# A minibinder against a Bacteroidales DUF2442 protein

This site on a DUF2442 domain-containing protein from Bacteroidales poses a problem of mixed chemistry. Methionines, leucines and aromatic rings lie among acidic side chains and exposed backbone, so a binder has to cover nonpolar surface without leaving buried polar groups unpaired.

Target sequence, possibly one domain of the protein: MDDILTIKSASYVGDYSIVAEFSNGETRLLDFSELVTSGRCMLKMLADKEYFRHFTLDPFTIDWNNEIGFEPEYLYAMSKPLPKYYADNVKHDMVAEEVHRG

Starting minibinder, 90 residues: SNVEFAIFYMLIAKIKKKKPSVRRAVRKGLLELLREADNFTSEELAIRLIAIIEANGIYLKNPEFFIEDLKELSPEEFKEGLEIMIKAIQ

Here is the predicted structure of the unmutated complex.
Amino acid sequence: MDDILTIKSASYVGDYSIVAEFSNGETRLLDFSELVTSGRCMLKMLADKEYFRHFTLDPFTIDWNNEIGFEPEYLYAMSKPLPKYYADNVKHDMVAEEVHRG
Amino acid sequence: SNVEFAIFYMLIAKIKKKKPSVRRAVRKGLLELLREADNFTSEELAIRLIAIIEANGIYLKNPEFFIEDLKELSPEEFKEGLEIMIKAIQ
Repeated sequence: MDDILTIKSASYVGDYSIVAEFSNGETRLLDFSELVTSGRCMLKMLADKEYFRHFTLDPFTIDWNNEIGFEPEYLYAMSKPLPKYYADNVKHDMVAEEVHRG
Repeated sequence: SNVEFAIFYMLIAKIKKKKPSVRRAVRKGLLELLREADNFTSEELAIRLIAIIEANGIYLKNPEFFIEDLKELSPEEFKEGLEIMIKAIQ
């Protein structure tokens, strides 16, 4: 029986990137840079980082202002692997990471 | 690439939030459009696609922006996008 893929959590991590945890247990990097720079009229609004970071989340969408929305299947397909180290660093980025990444 | 089909996935997201009867009506319209797609330019297909969605009560804030983006697709890309939508909105 096929399980429906859903989004358990999503966090803005700078630039045009969001880190999302999916119901299949995977945490993925959603890099929207290609979409943002595509020249598509519907996607140009994402270039404004205040607009980009103020997305809404439910299990079935990441959505901006009820204008631009994507479902988990698309988001997962466009996603990149998030190494375990990077996932941990995103959570602890506020203190130790600045010193070591310098 | 992710870009060329992103527009279709944004529309899928709007449609799949609707109740099954609405999704079935949209799907039927898309099948009819795909059947006749070779008779239309990509601009004509874009206008008809958006009309199908809006006729079924699905609100689009910027339908003209969707049309502007969709009309730039090749006919082959458009047909592939329609097939993706039809498969997704069951």

All structures and binding effects described here are predicted by computation, and none has been measured. Each mutant is made from the best design so far, the incumbent, and compared with it. Residues belong to the binder unless labelled as the target's.

## Helix 1 and the helix 4 patch

Ala13Tyr, in helix 1, is expected to be a much weaker binder than the starting design. The alanine only grazes target Gly69, Phe70 and Glu71. Tyrosine lies against target Thr61, Asp63 and Gly69 and hydrogen-bonds to the threonine. Despite these contacts, the ring is probably too bulky for a spot where the helix passes close to the target.

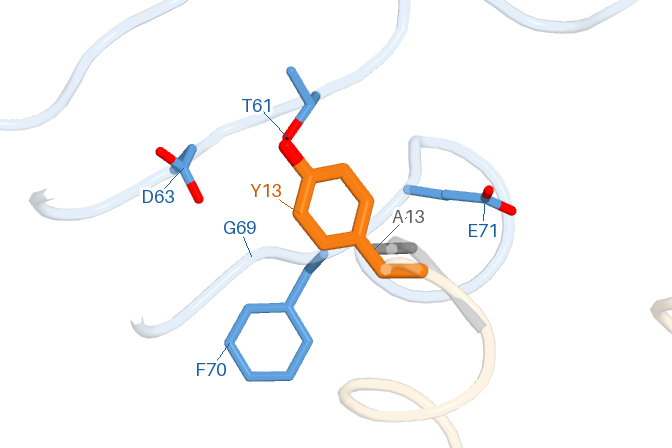
Ala13Tyr, with the old side chain in gray, the new one in orange, and target Thr61, Asp63, Gly69, Phe70 and Glu71 in blue. Each close-up shows one of several predicted models, with close polar atoms joined by dashes; the text counts only contacts that most of the models share.

Asn2Asp/Ile7Met/Asp69Ser underperforms badly in silico. In the N-terminal loop, position 2 loses its backbone hydrogen bond to target Tyr74 and its contact with target Met78. In helix 4, Ser69 gives up the aspartate's hydrogen bonds to the backbone of target Cys41 and Met42. Met7, in helix 1, adds target Leu43 to its contact with target Met42. The lost bonds are plausible causes, but the edits cannot be separated here.

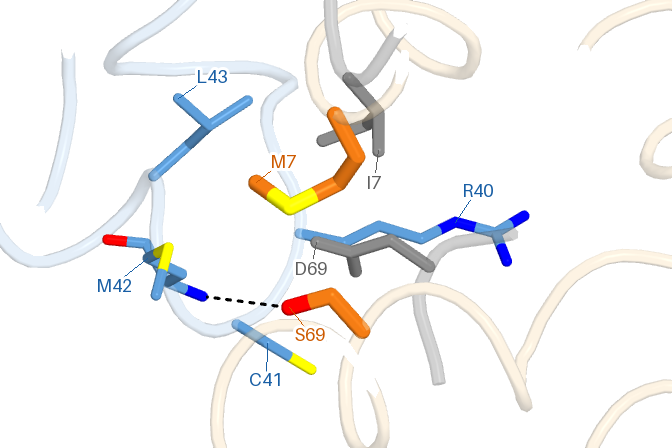
Asp69Ser and Ile7Met beside target Arg40, Cys41, Met42 and Leu43.

Tyr9Met leaves predicted binding about unchanged, and the incumbent keeps its tyrosine. Methionine preserves this helix 1 contact with target Tyr74 and also reaches target Phe70, which suggests that a flexible nonpolar chain can stand in for the ring.

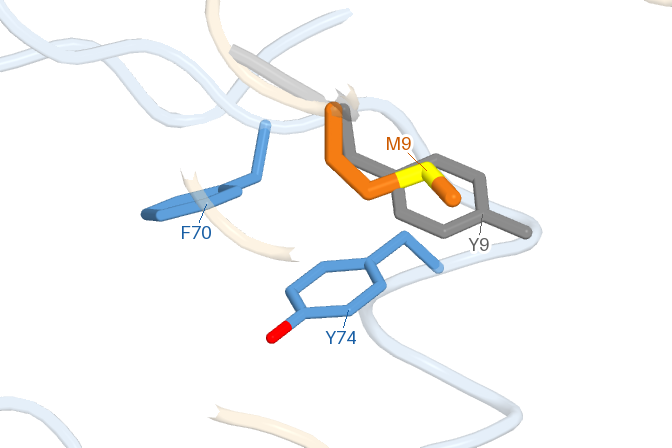
Tyr9Met with target Phe70 and Tyr74.

## The N-terminal loop and the polar contacts

Ser1Leu is expected to be a weaker binder. Serine has no lasting partner, whereas leucine settles on target Tyr74, Ala77 and Met78. Meanwhile Asn2 loses its backbone bond to target Tyr74, and Val3 leaves target Arg40. The new packing may pull the loop out of position.

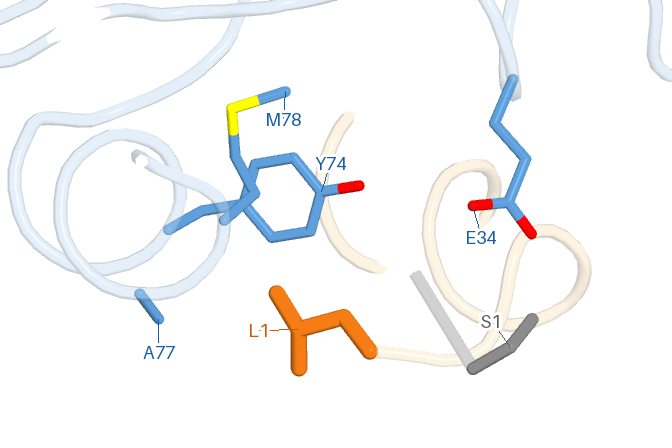
Ser1Leu near target Tyr74, Ala77 and Met78.

With Ala6Met, the design underperforms by a wide margin in silico. This helix 1 alanine sits just within reach of target Leu35, Phe70 and Tyr74. Methionine presses against target Leu35, Arg40 and Leu43, and Val3 again loses the arginine. The surroundings are largely nonpolar but seem to lack room for a long side chain.

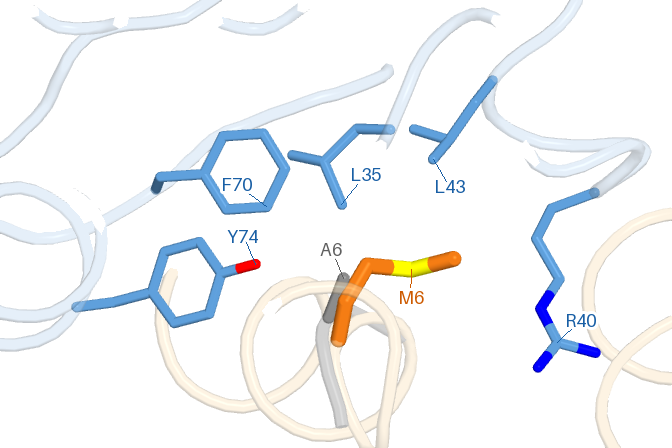
Ala6Met among target Leu35, Arg40, Leu43, Phe70 and Tyr74.

Asn62Asp also underperforms in silico. This loop asparagine hydrogen-bonds to target Glu67. Aspartate has nearly the same shape, but it cannot donate that bond and puts a negative charge beside the glutamate, so repulsion is a likely cost.

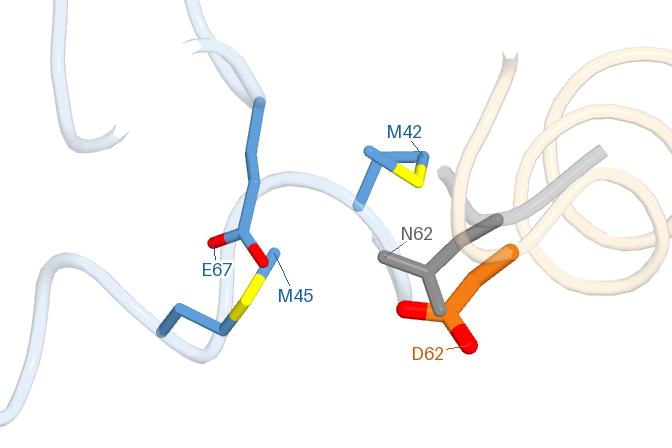
Asn62Asp with target Met42, Met45 and Glu67.

A far weaker binder is expected from Ser1Val/Val3Arg/Lys61Glu. Val1 covers the same patch as Leu1 did, and the Asn2 backbone bond again disappears. Arg3 forms a salt bridge with target Glu34 but lets go of target Ser38 and Arg40. At loop position 61, a lysine resting on target Glu67 becomes a like charge next to it. The salt bridge apparently cannot offset the other changes.

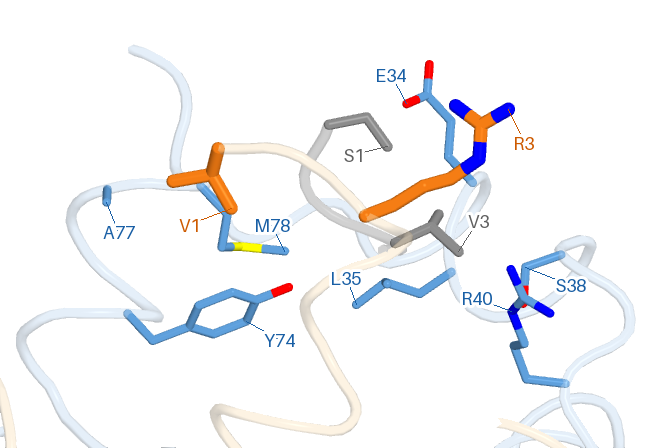
Val3Arg and Ser1Val with target Glu34, Leu35, Tyr74, Ala77 and Met78.

Asp69Glu is expected to bind more weakly than the incumbent. Glutamate retains the hydrogen bonds to the backbone of target Cys41 and Met42, yet Met10 parts from target Leu43 and Phe65 from target Cys41. Making the same bonds with an extra methylene may displace the neighboring packing.

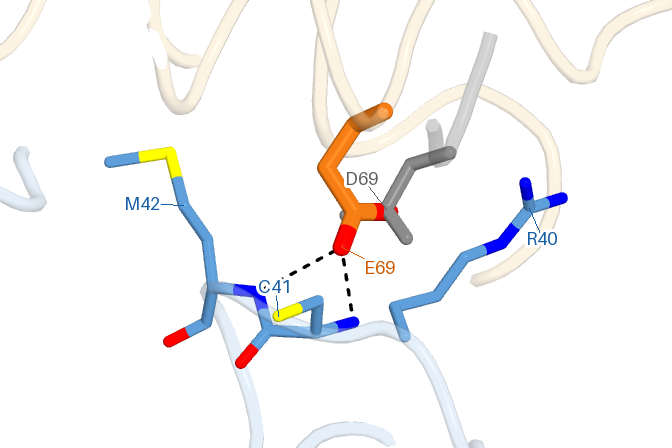
Asp69Glu beside target Arg40, Cys41 and Met42.

Asn2Met outperforms the starting design in silico and becomes the incumbent. Methionine keeps the backbone bond to target Tyr74 and extends the packing from target Met78 to target Tyr74 and Ala77, although Val3 slips off target Ser38 and Arg40. Leu1 and Val1 reached this nonpolar patch too, but covering it from position 2 preserves the hydrogen bond, which may explain the difference.

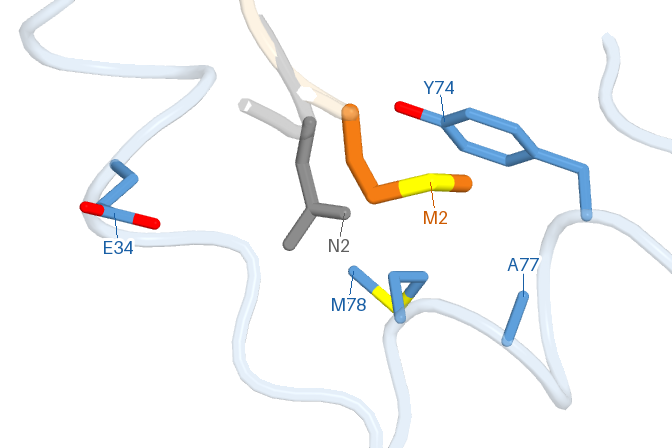
Asn2Met near target Tyr74, Ala77 and Met78.

## Helix 4 and its flanking loops

On its own, Asp69Ser underperforms the new incumbent in silico. Serine still bonds to the backbone of target Met42, but loses the bond to target Cys41 and the packing against target Arg40 and Cys41. Helix 1 contacts shift as well, with Met10 replacing Ile7 on target Met42. A short hydroxyl appears to do only part of the carboxylate's job.

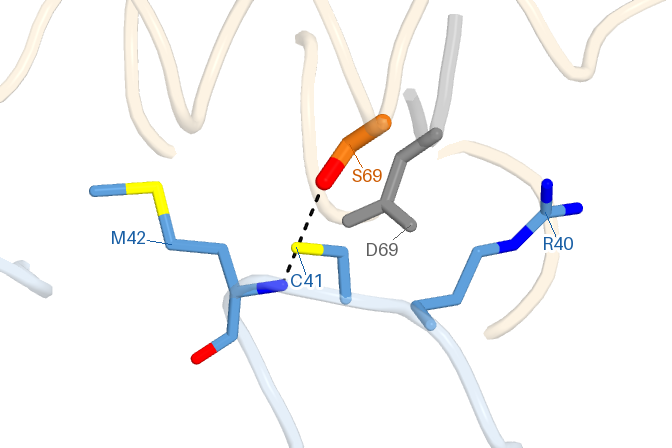
Asp69Ser with target Arg40, Cys41 and Met42.

Leu73His is expected to be a stronger binder and is carried forward. Neither side chain at this loop position touches the target consistently. Elsewhere, Ile7 gains target Arg40, Met10 gains target Met42, and Ala13 gains target Phe70. The effect may be indirect, as the contacts do not show how the histidine helps.

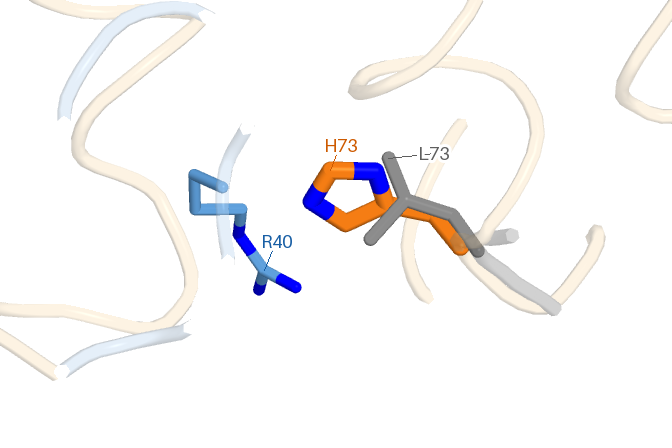
Leu73His shown with target Arg40.

Asp69Asn underperforms severely in silico. Asparagine merely rests on target Met42, without the aspartate's backbone hydrogen bonds, and Ile7, Lys16 and Phe65 each lose some packing. Serine, which kept part of that bonding, and glutamate, which kept all of it, suffered less. Together they suggest that both the carboxylate and its reach matter.

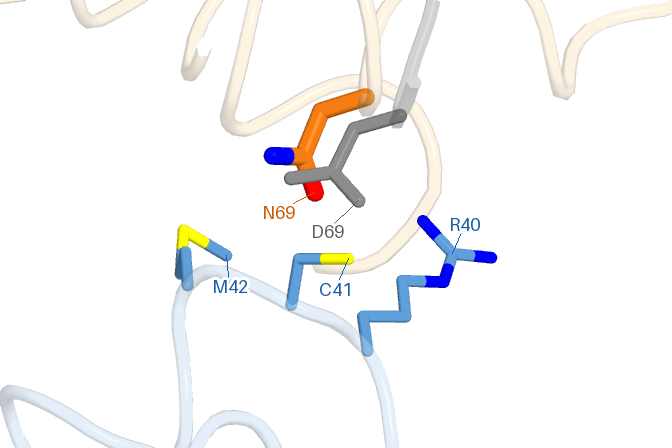
Asp69Asn next to target Arg40, Cys41 and Met42.

Lys14Ser/Lys61Tyr/Phe65Leu is expected to be a weaker binder. In helix 1, Ser14 drops the lysine's hydrogen bonds to target Asn66, while Lys17 loses its salt bridge to target Asp58 and its bond to target Thr61. Tyr61 stays against target Glu67 but lacks the bond that Lys61 now makes to the backbone of target Asn65. Leu65 keeps the helix 4 contacts with target Cys41 and Met42. The polar losses are the likeliest explanation, though no edit is isolated.

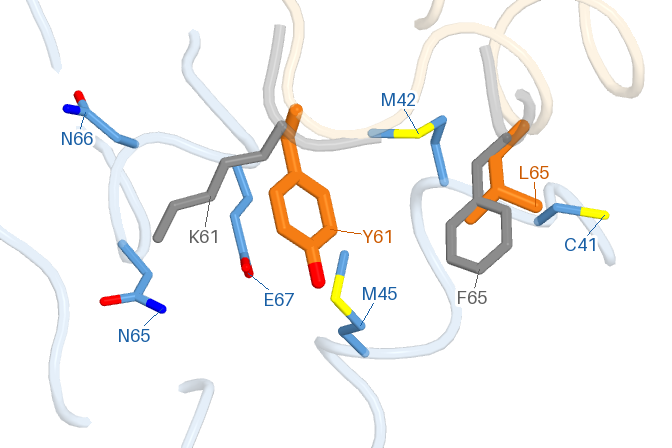
Lys61Tyr and Phe65Leu with target Cys41, Met42, Asn65 and Glu67.

Lys61Ala/Asn62His/Phe66Leu outperforms the incumbent in silico, and all three edits are kept. His62 preserves the hydrogen bond to target Glu67 and lays its ring against that residue and target Met42 and Met45. Ala61 still touches the glutamate but loses the bond to target Asn65, and Leu66 takes over the contact with target Met42. Glu4 gains a backbone hydrogen bond to target Arg40, and Tyr59 meets target Asn66. Histidine plausibly suits this mixed surface because it can both donate a bond and pack, but the gain belongs to the set.

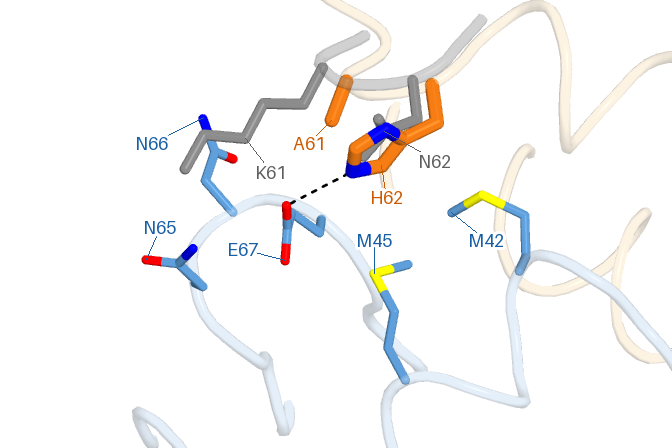
Asn62His and Lys61Ala with target Met42, Met45, Asn65, Asn66 and Glu67.

## Packing around the target's Arg40 loop

Met2Asn/Leu66Phe/Glu80Lys performs about level with the incumbent in silico and is not adopted. Asn2 gives up packing on target Tyr74 and Ala77, keeps the backbone bond, and adds a hydrogen bond to target Glu34. Val3 regains target Ser38 and Arg40 as Glu4 loses its bond to the arginine. Phe66 touches target Met42 as leucine did, and position 80, in helix 5, stays out of contact. Since Met2 helped earlier, the tie may reflect offsetting changes.

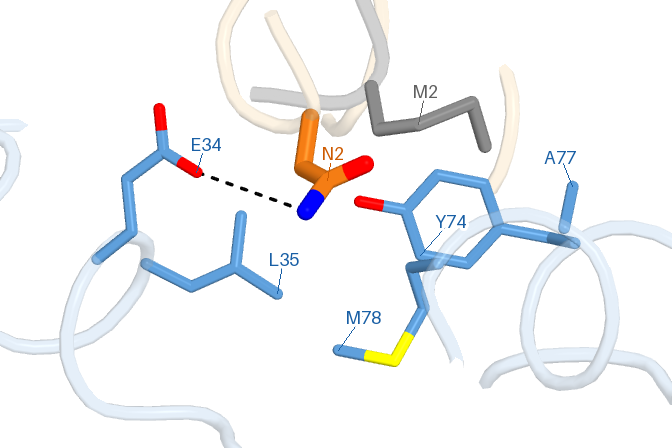
Met2Asn near target Glu34, Tyr74, Ala77 and Met78.

Ile7Tyr is expected to be a much weaker binder. Isoleucine leans on target Arg40, whereas tyrosine lies against target Met42 and Leu43, and the Glu4 backbone bond to the arginine is lost. The larger ring may disturb the fit of helix 1 against this loop.

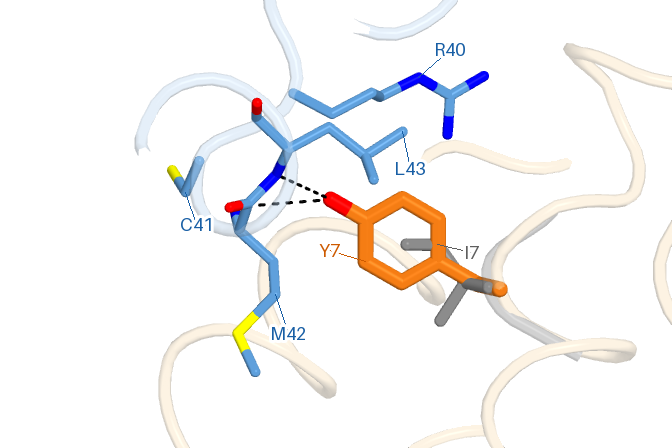
Ile7Tyr beside target Arg40, Cys41, Met42 and Leu43.

In silico, Val3Tyr/Phe65Ala/Asp69Glu underperforms heavily. Tyr3 keeps the valine's packing and adds a hydrogen bond to target Glu34, while Glu69 keeps the aspartate's bonds and adds a backbone bond to target Arg40. Ala65, however, leaves target Cys41 and scarcely reaches target Met42, and Ile7, Lys16 and His62 each shed packing. Extra hydrogen bonds seem a poor exchange for that coverage, and Asp69Glu was already unfavorable alone.

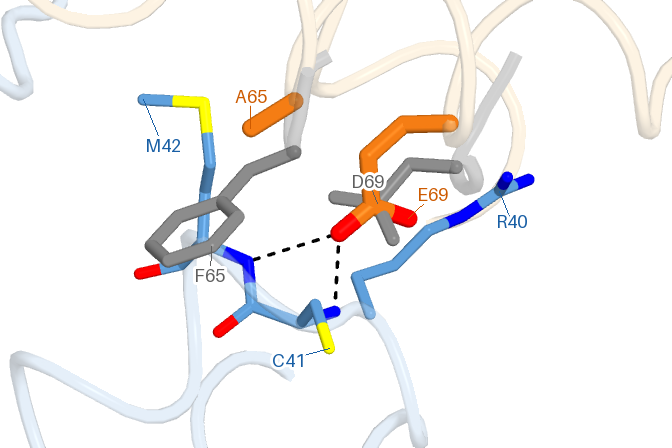
Asp69Glu and Phe65Ala with target Arg40, Cys41 and Met42.

Met2Ser/Ala6Leu/Phe65Glu is expected to bind far more weakly. Ser2 detaches from target Tyr74, Ala77 and Met78. Leu6 pushes against target Leu35, Arg40, Leu43 and Phe70, while Glu4 and Ile7 lose the arginine and Asp69 forms a salt bridge with it. Glu65 bonds to the backbone of target Met42 but leaves target Cys41. Crowding at position 6 would agree with Ala6Met, although any of the edits could contribute.

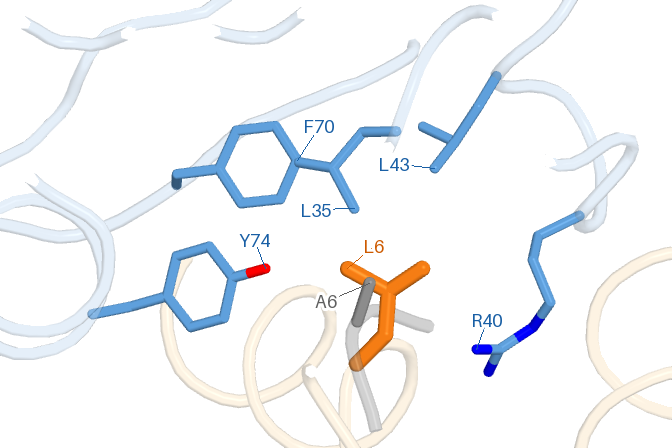
Ala6Leu among target Leu35, Arg40, Leu43, Phe70 and Tyr74.

## The whole interface

The best design overall carries Asn2Met/Lys61Ala/Asn62His/Phe66Leu/Leu73His. It is expected to be a much stronger binder than the starting design, and its interface is predicted with confidence.

Final sequence: SMVEFAIFYMLIAKIKKKKPSVRRAVRKGLLELLREADNFTSEELAIRLIAIIEANGIYLAHPEFLIEDLKEHSPEEFKEGLEIMIKAIQ

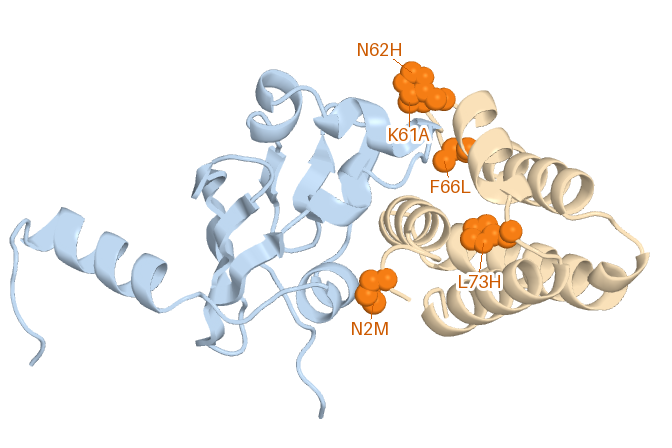
The final complex, with the target in pale blue, the binder in pale orange, and side chains that differ from the start as orange spheres.

The predictions favor aspartate at position 69, bonded to the backbone of target Cys41 and Met42, with sizeable nonpolar side chains at 65 and 66 beside it. Position 2 does well with methionine, which covers target Tyr74, Ala77 and Met78 while keeping its backbone bond, though asparagine ties in one combination. Position 62 suits a hydrogen-bond donor for target Glu67, and histidine is favored at 73 for reasons that remain unclear. Along helix 1, the best design keeps tyrosine at 9, where methionine also serves, methionine at 10, and lysines at 14, 16 and 17 facing target Asn66, Glu71 and Asp58.

The predictions disfavor bulky replacements for Ala6 and Ala13, tyrosine at 7, acidic side chains next to target Glu67, and nonpolar residues at position 1 that cost the neighboring backbone bond. On this target, added packing tends to be favored only when the existing backbone hydrogen bonds at positions 2 and 69 survive and helix 1 has room to lie close.